The site on this GIY-YIG domain-containing protein from the Parcubacteria group posed a mixed chemical problem: a nanobody had to accommodate strand backbone, exposed hydrophobic groups and charged helical side chains all at once. The structures here were computationally predicted and the effects estimated at their interfaces, so nothing was measured.

Target sequence: MHYVYVLKSKKNDSLYIGITTNIIRRIEEHNTGDNISTKRYMPWVCVYFEGYFSKEDALKRETNLKVFGKAYGQLKGRIKNSLLMLKR

Starting nanobody, numbered sequentially along the chain: QVQLVESGGSLVQPGGSLRLSCAASGRTISDLIVGWFRQAPGKEREFVAAILPSRGMANYADSAKGRFTLSRDNTKNTVYLQMNSLKPDDTAVYYCAARHDGIVQGYGFNPEYWGQGTQVTVSS

Predicted complex (target, then binder):
Amino acid sequence: MHYVYVLKSKKNDSLYIGITTNIIRRIEEHNTGDNISTKRYMPWVCVYFEGYFSKEDALKRETNLKVFGKAYGQLKGRIKNSLLMLKR
Amino acid sequence: QVQLVESGGSLVQPGGSLRLSCAASGRTISDLIVGWFRQAPGKEREFVAAILPSRGMANYADSAKGRFTLSRDNTKNTVYLQMNSLKPDDTAVYYCAARHDGIVQGYGFNPEYWGQGTQVTVSS
């Protein structure tokens, strides 16, 4: 199973989009400073994930979310309540 | 800091092909989303294509889809834009652009780094 996931920083309003086969381990890696891109804005909370049996389908989704504003905007609309509940 | 240097822009006939290169320095492209924008005279700069760092799928603007192909060579720290079936409407300055992968600020692909541009001219 290949997961496309979204983290929200508790430190600011930044989002992080990634892909993994193990969400629990990957979130721990982000929250222990093992990723230079996310270290500055720790801690991170997972606000969304979606699973694909095909790695290729997961990679296509990840790319669309990172590159095209329409896919990203539609997702943010779908998870509006999840994003607001974690806001500080 | 990341520096991006484009090359390969040229004058070509309609239907011709070109390969643009974007060489990066200061950081490995394995950590970057790298893409191309273009700006025709008198028009706003527009997105062409982008590719993610790891095993990356590329995404293309509708105007490039089916004709342009992005690829990356991590050993040369370079991204290539192969342009086929070129049309006069493809005439523009092509800019390489990049951002750090993962963190999303703003809407869509919002680059942090820009190259100087390379001129592509498609004319009979």
């Amino acid at each position: 199973m290949h997961y496309v996931y979204v983290l929200k920083s508790k430190k600011n309003d930044s989002l992080y989009i990634g892909i993994t086969t193990n969400i629990i381990r990957r979130i721990e890696e982000h929250n222990t400073g093992d990723n230079i891109s996310t270290k500055r804005y720790m801690p991170w909370v997972c606000v969304y994930f979606e699973g694909y049996f095909s790695k290729e389908d997961a990679l296509k989704r990840e790319t669309n979310l990172k590159v095209f504003g329409k896919a990203y905007g539609q997702l943010k609309g779908r998870i509006k309540n999840s994003l607001l509940m974690l806001k500080r | 800091q990341v520096q991006l240097v484009e090359s390969g822009g040229s004058l070509v006939q309609p239907g011709g092909s070109l390969r643009l290169s974007c060489a990066a320095s200061g950081r490995t492209i394995s950590d970057l989303i790298v893409g191309w924008f273009r700006q025709a005279p008198g028009k706003e700069r527009e997105f062409v294509a982008a590719i993610l760092p790891s095993r990356g799928m590329a995404n293309y603007a509708d105007s490039a889809k089916g004709r342009f192909t992005l690829s990356r060579d991590n050993t040369k720290n370079t991204v290539y834009l192969q342009m086929n079936s070129l049309k006069p409407d493809d005439t523009a300055v092509y800019y390489c652009a990049a951002r750090h992968d993962g963190i999303v600020q703003g809407y869509g692909f919002n680059p942090e780094y820009w190259g100087q541009g390379t001129q592509v001219t498609v004319s009979s």

At the outset, binder framework residue F47 rested on target V67 and F68. CDR2 lay along the helix bearing target L59 and T63, while CDR3 reached target L15, Y41, K66 and Y72. Each round mutated the parent sequence, the best design up to that point.

In round 1, introducing R55Y into CDR2 raised the predicted affinity. The arginine had leaned against target L59; the tyrosine kept that contact and also reached target K55, while binder V104 gained side-chain contact with target L15. An uncharged ring plausibly suited a leucine and a lysine better than another positive charge did. R55Y entered the parent sequence.

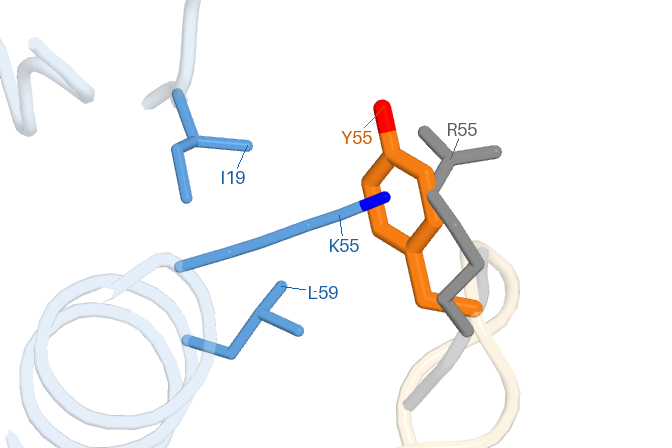
R55Y near target I19, K55 and L59, with the old side chain gray, the new one orange and target residues blue. Only one of the repeated predictions is pictured each time, with dashes for its possible hydrogen bonds; the text counts only contacts that most of the models share.

Round 2 set D101I+Y107D against the parent sequence, and the variant was predicted to bind far more weakly. In CDR3, D101 had formed a salt bridge with target K66, and Y107 had covered target G69, Y72 and G73. The variant could not be placed reliably. Losing either the charge pair or the aromatic cover could have been responsible, and both mutations were dropped.

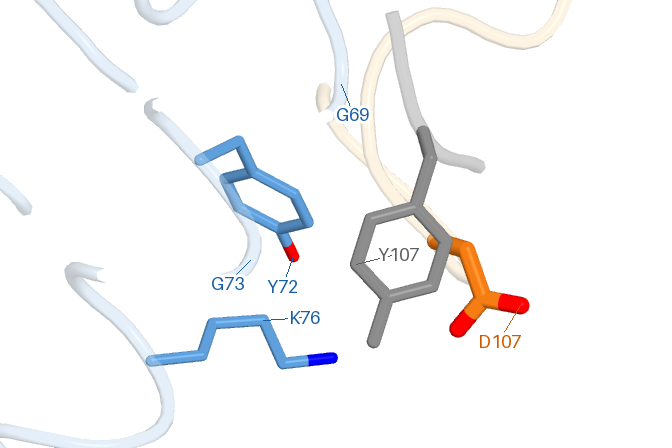
Y107D near target G69, Y72, G73 and K76.

Under G102A+G108E in round 3, the computed affinity fell steeply. Binder G102 had made a backbone hydrogen bond with target I17, and G108 had grazed target K66 through G69. No dependable complex emerged, perhaps because one or both CDR3 positions lacked room for a side chain. The glycines stayed.

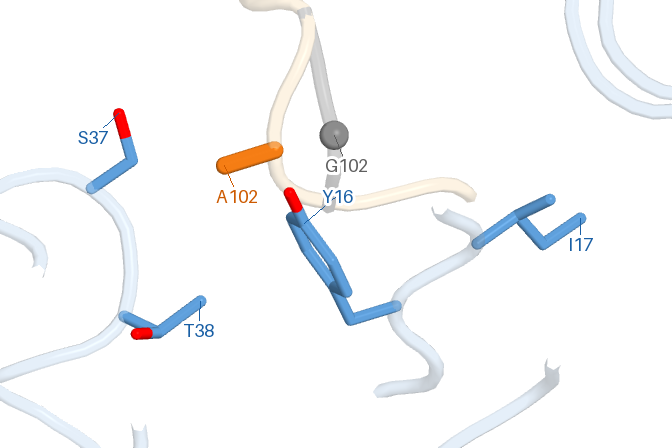
G102A near target Y16, I17, S37 and T38.

Modelled binding strength for G106L in round 4 seemed far lower than for the parent sequence. This CDR3 glycine had only brushed target Y72, so the contacts did not explain why the variant's placement became uncertain. The loop may have needed a backbone conformation that glycine adopts more easily than leucine. G106 was retained.

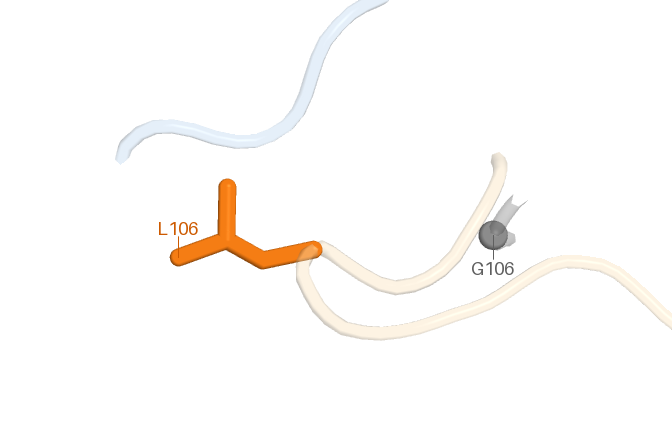
G106L laid onto the earlier pose, with no target residue close enough to draw.

L52I, in round 5, was predicted to leave the binder about as able to bind as before. The CDR2 leucine had touched target E62, T63 and K66; isoleucine kept E62 and T63 but lost K66. The position apparently tolerated either branching pattern, and the parent sequence was unchanged.

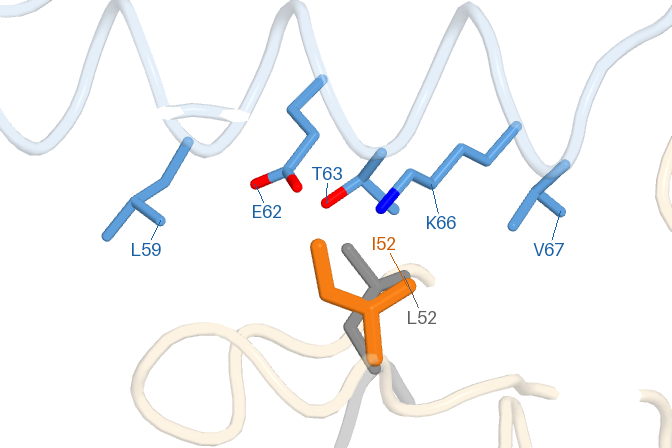
L52I near target E62, T63 and K66.

For I103Y+V104E in round 6, predicted affinity decreased. Binder I103 had rested on target Y41, while V104 had hydrogen-bonded to the backbone of target L15 and nestled among L15, I17 and Y72. The variant's position was unresolved. A carboxylate would probably be costly in that hydrophobic patch, though the larger ring at 103 may also have mattered. Neither mutation was kept.

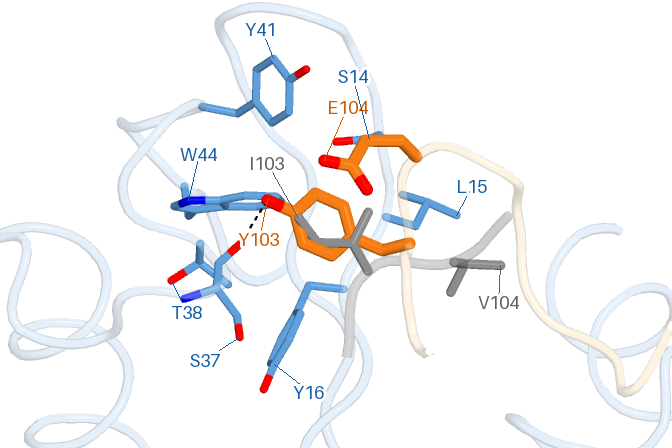
I103Y+V104E near target L15, Y41 and W44.

Introducing I103L+V104S in round 7 lowered the predicted affinity. The same contacts with target Y41, L15, I17 and Y72 were at stake, and again no trustworthy arrangement was found. Serine offered less nonpolar surface than valine, and leucine changed the branching at 103, so either might have loosened the fit. The pair was set aside.

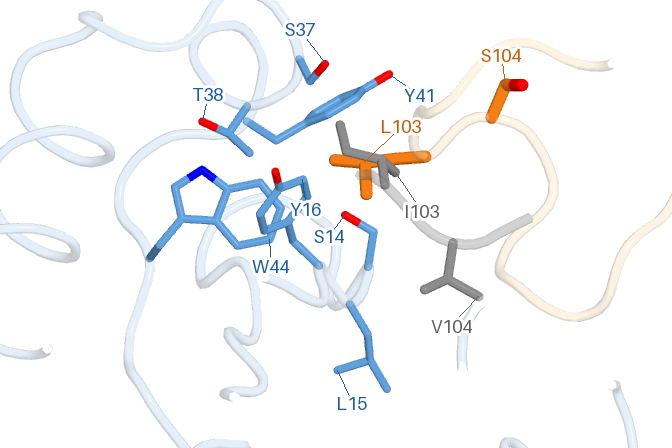
I103L+V104S near target L15, Y41 and W44.

Round 8 compared R99D+G102V with the parent sequence, and the variant was computed to bind much more weakly. CDR3 residue R99 had hydrogen-bonded to the backbone of target K66, a donor role aspartate could not fill. Valine added bulk where G102 had met target I17. The variant had no well-defined placement and was discarded.

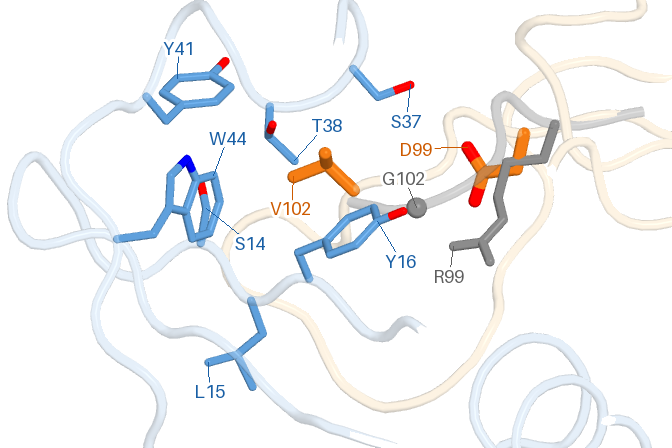
R99D+G102V near target L15, Y16, S37 and T38.

Under R99E+G102V in round 9, modelled affinity dropped sharply. The longer acid did not restore a credible complex, leaving the former bonds to target K66 and I17 in doubt. Every variant with a side chain at binder position 102 had fared badly, which suggested crowding at the strand, although none isolated that change. The parent sequence stood.

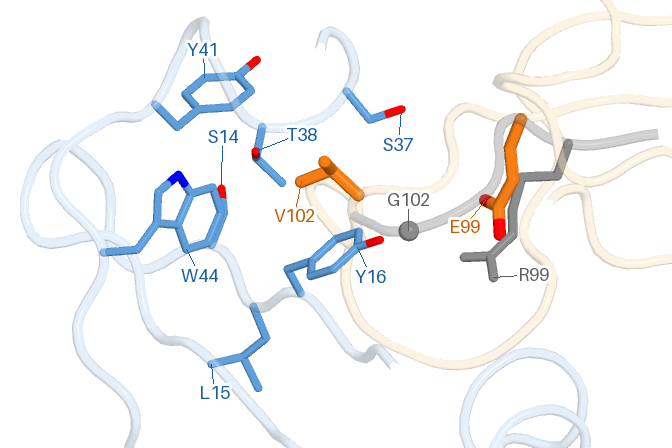
R99E+G102V near target L15, Y16, S37 and T38.

Predicted binding strength for V104W+G108L in round 10 was far below that of the parent sequence. Both mutations added bulk to CDR3, where valine had fitted against target L15, I17 and Y72 and glycine had skimmed target K66 through G69. The variant could not be positioned with confidence, possibly through overcrowding, and was dropped.

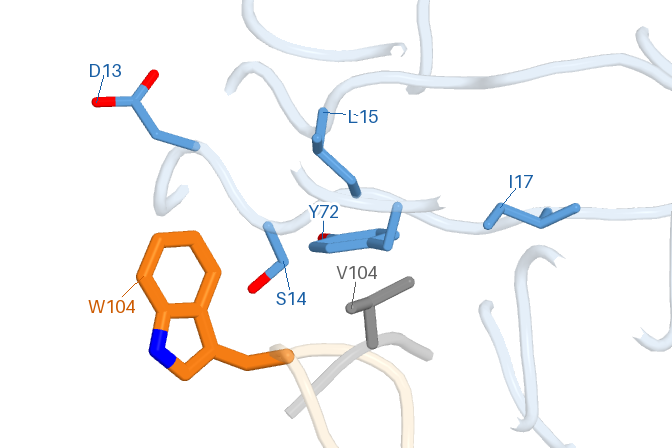
V104W near target L15, I17 and Y72.

N59Y+G108S, in round 11, was expected to leave the binder much less able to bind. CDR2 residue N59 had contacted target T63 and F68 and hydrogen-bonded to target N64. No reliable complex formed in the model. Tyrosine may have been too large there, or even serine too large at 108. Neither was carried forward.

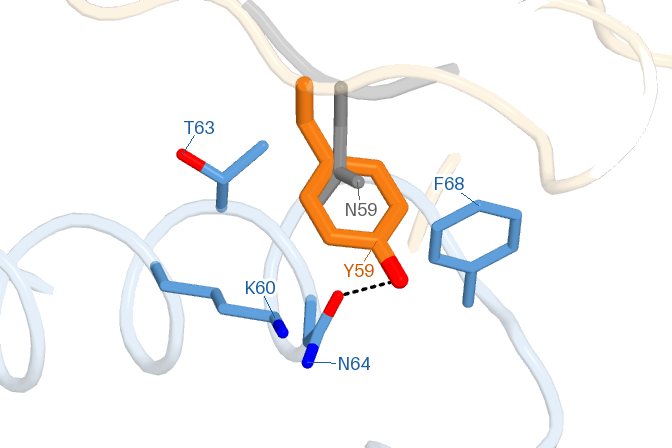
N59Y near target T63, N64 and F68.

For N59G+F109V in round 12, computed affinity increased. G59 gave up the bond to target N64 and only grazed T63 and F68. In CDR3, F109 had contacted target V67 through both side chain and backbone, whereas V109 leaned on target Y72. Binder M57, D101 and I103 gained packing with target T63, K66 and T38, respectively, while binder L52, V104 and Y107 lost it with target E62, L15 and G73. The smaller residues may have let the binder resettle, and both joined the parent sequence.

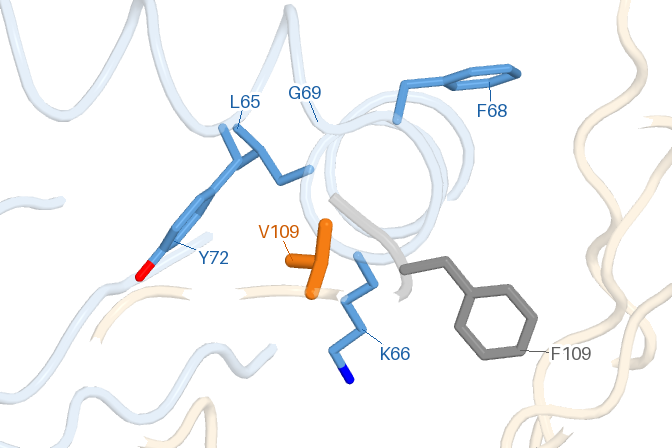
F109V near target K66, F68 and Y72, with the old binder laid onto the new pose.

Introducing D101Q+I103M in round 13 greatly lowered the predicted affinity. Neutral Q101 lost the salt bridge to target K66 and found no lasting partner. M103 still met target Y41 and W44 but lost T38. The missing charge pair seemed the likelier cause, though methionine's share could not be separated. The variant was discarded.

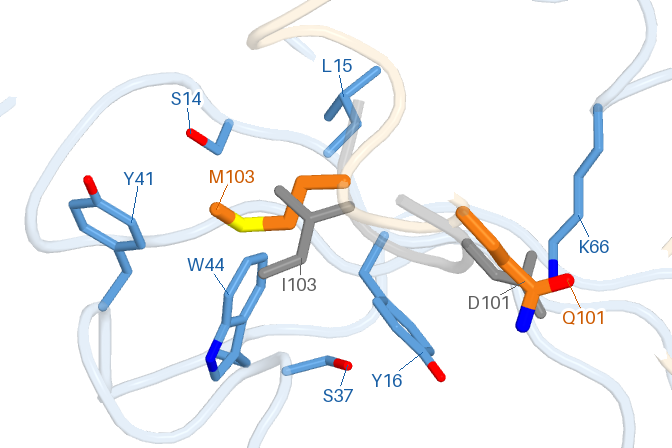
D101Q+I103M near target Y41, W44 and K66.

Round 14 set V104L+Q105H against the parent sequence, and the variant was predicted to bind far more weakly. Binder V104 had bonded to the backbone of target L15 and touched Y72, while Q105 had hydrogen-bonded to target S14. The variant's placement was uncertain. A longer aliphatic group or a less flexible polar one may have disturbed the fit along the strand, and neither was kept.

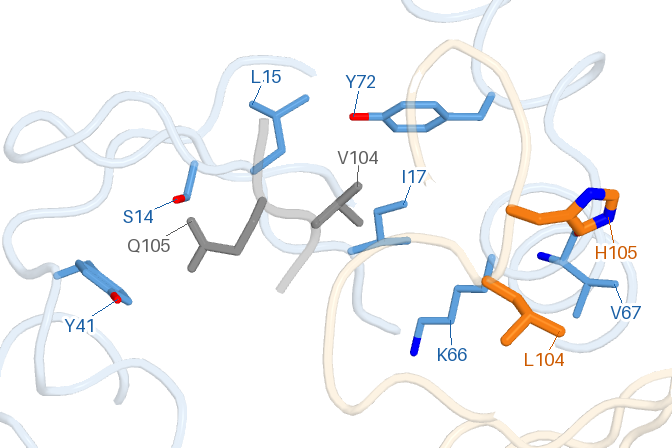
V104L+Q105H laid onto the earlier pose, near target S14, L15 and Y72.

Under L52I+V109F in round 15, modelled affinity moved upward. I52 added target E62 to the T63 and K66 contacts of leucine, and the restored F109 traded target Y72 for a backbone bond with V67. Binder S54 bonded to target E62, and V104 and Y107 regained target L15 and G69. Binder R99 lost its bond to target K66, and D101 and I103 gave up the packing gained in round 12. Both mutations were kept. This design differed from the neutral round 5 variant only by N59G, suggesting that the glycine itself helped.

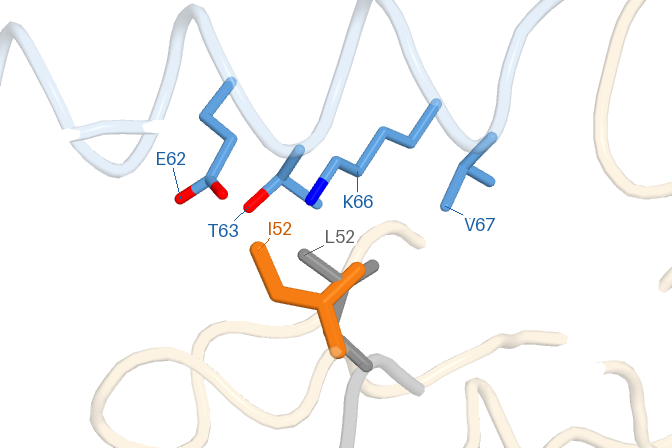
L52I near target E62, T63, K66 and V67.

Predicted binding strength for P53V+R99Q in round 16 was higher than for the parent sequence. Neither position, in CDR2 and CDR3 respectively, held a persistent target contact before or after, so the effect was probably indirect. Binder Y55 left target K55, settled against E62 and hydrogen-bonded to E62 and T63, while binder I52 and S54 lost E62. Replacing proline might have relaxed CDR2, but the mutations were not separated. Both were kept.

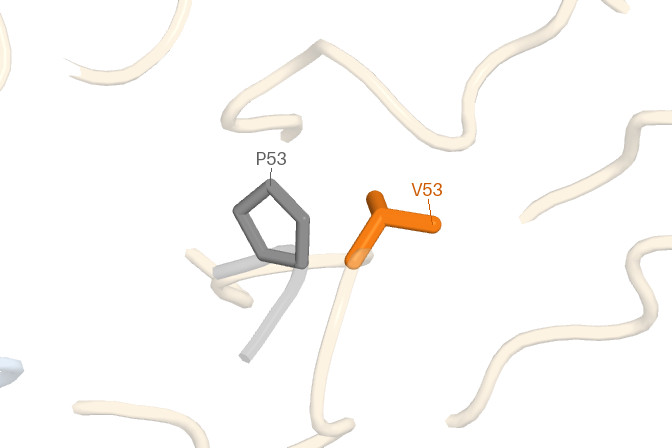
P53V, with no target residue close enough to draw.

The best design overall carried L52I+P53V+R55Y+N59G+R99Q. Its interface was modelled with confidence, and it was predicted to bind far better than the starting nanobody.

Final sequence: QVQLVESGGSLVQPGGSLRLSCAASGRTISDLIVGWFRQAPGKEREFVAAIIVSYGMAGYADSAKGRFTLSRDNTKNTVYLQMNSLKPDDTAVYYCAAQHDGIVQGYGFNPEYWGQGTQVTVSS

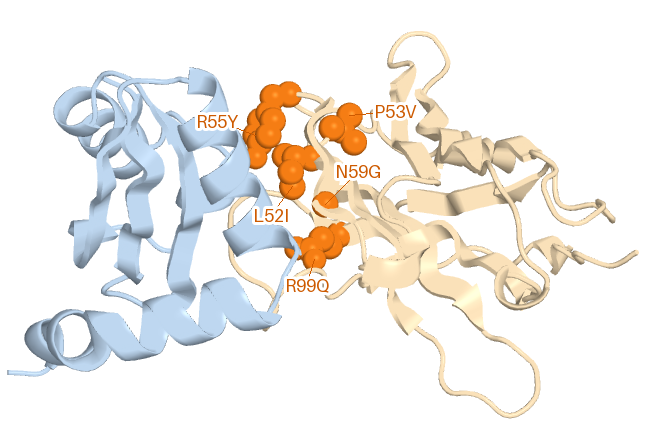
The final complex, with the target pale blue, the binder pale orange and side chains that differ from the start as orange spheres.

The predictions favored a conserved CDR3: an acid at 101 for target K66, backbone bonds from G102 and V104 to target I17 and L15, and compact hydrophobic side chains at 103 for target Y41 and W44 and at 104 for target L15, I17 and Y72. Binder Y107 covered target Y72 and G73, F109 bonded to the backbone of target K66 and V67, and F47 covered target V67 and F68.

Along the target's L59 to K66 helix, the models favored tyrosine at binder position 55, leucine or isoleucine at 52, the retained methionine at 57 and glycine at 59. They argued against replacing binder G106 with leucine and, on the evidence of paired mutations only, against removing the charge at 101, replacing V104, or adding side chains at 102 and 108.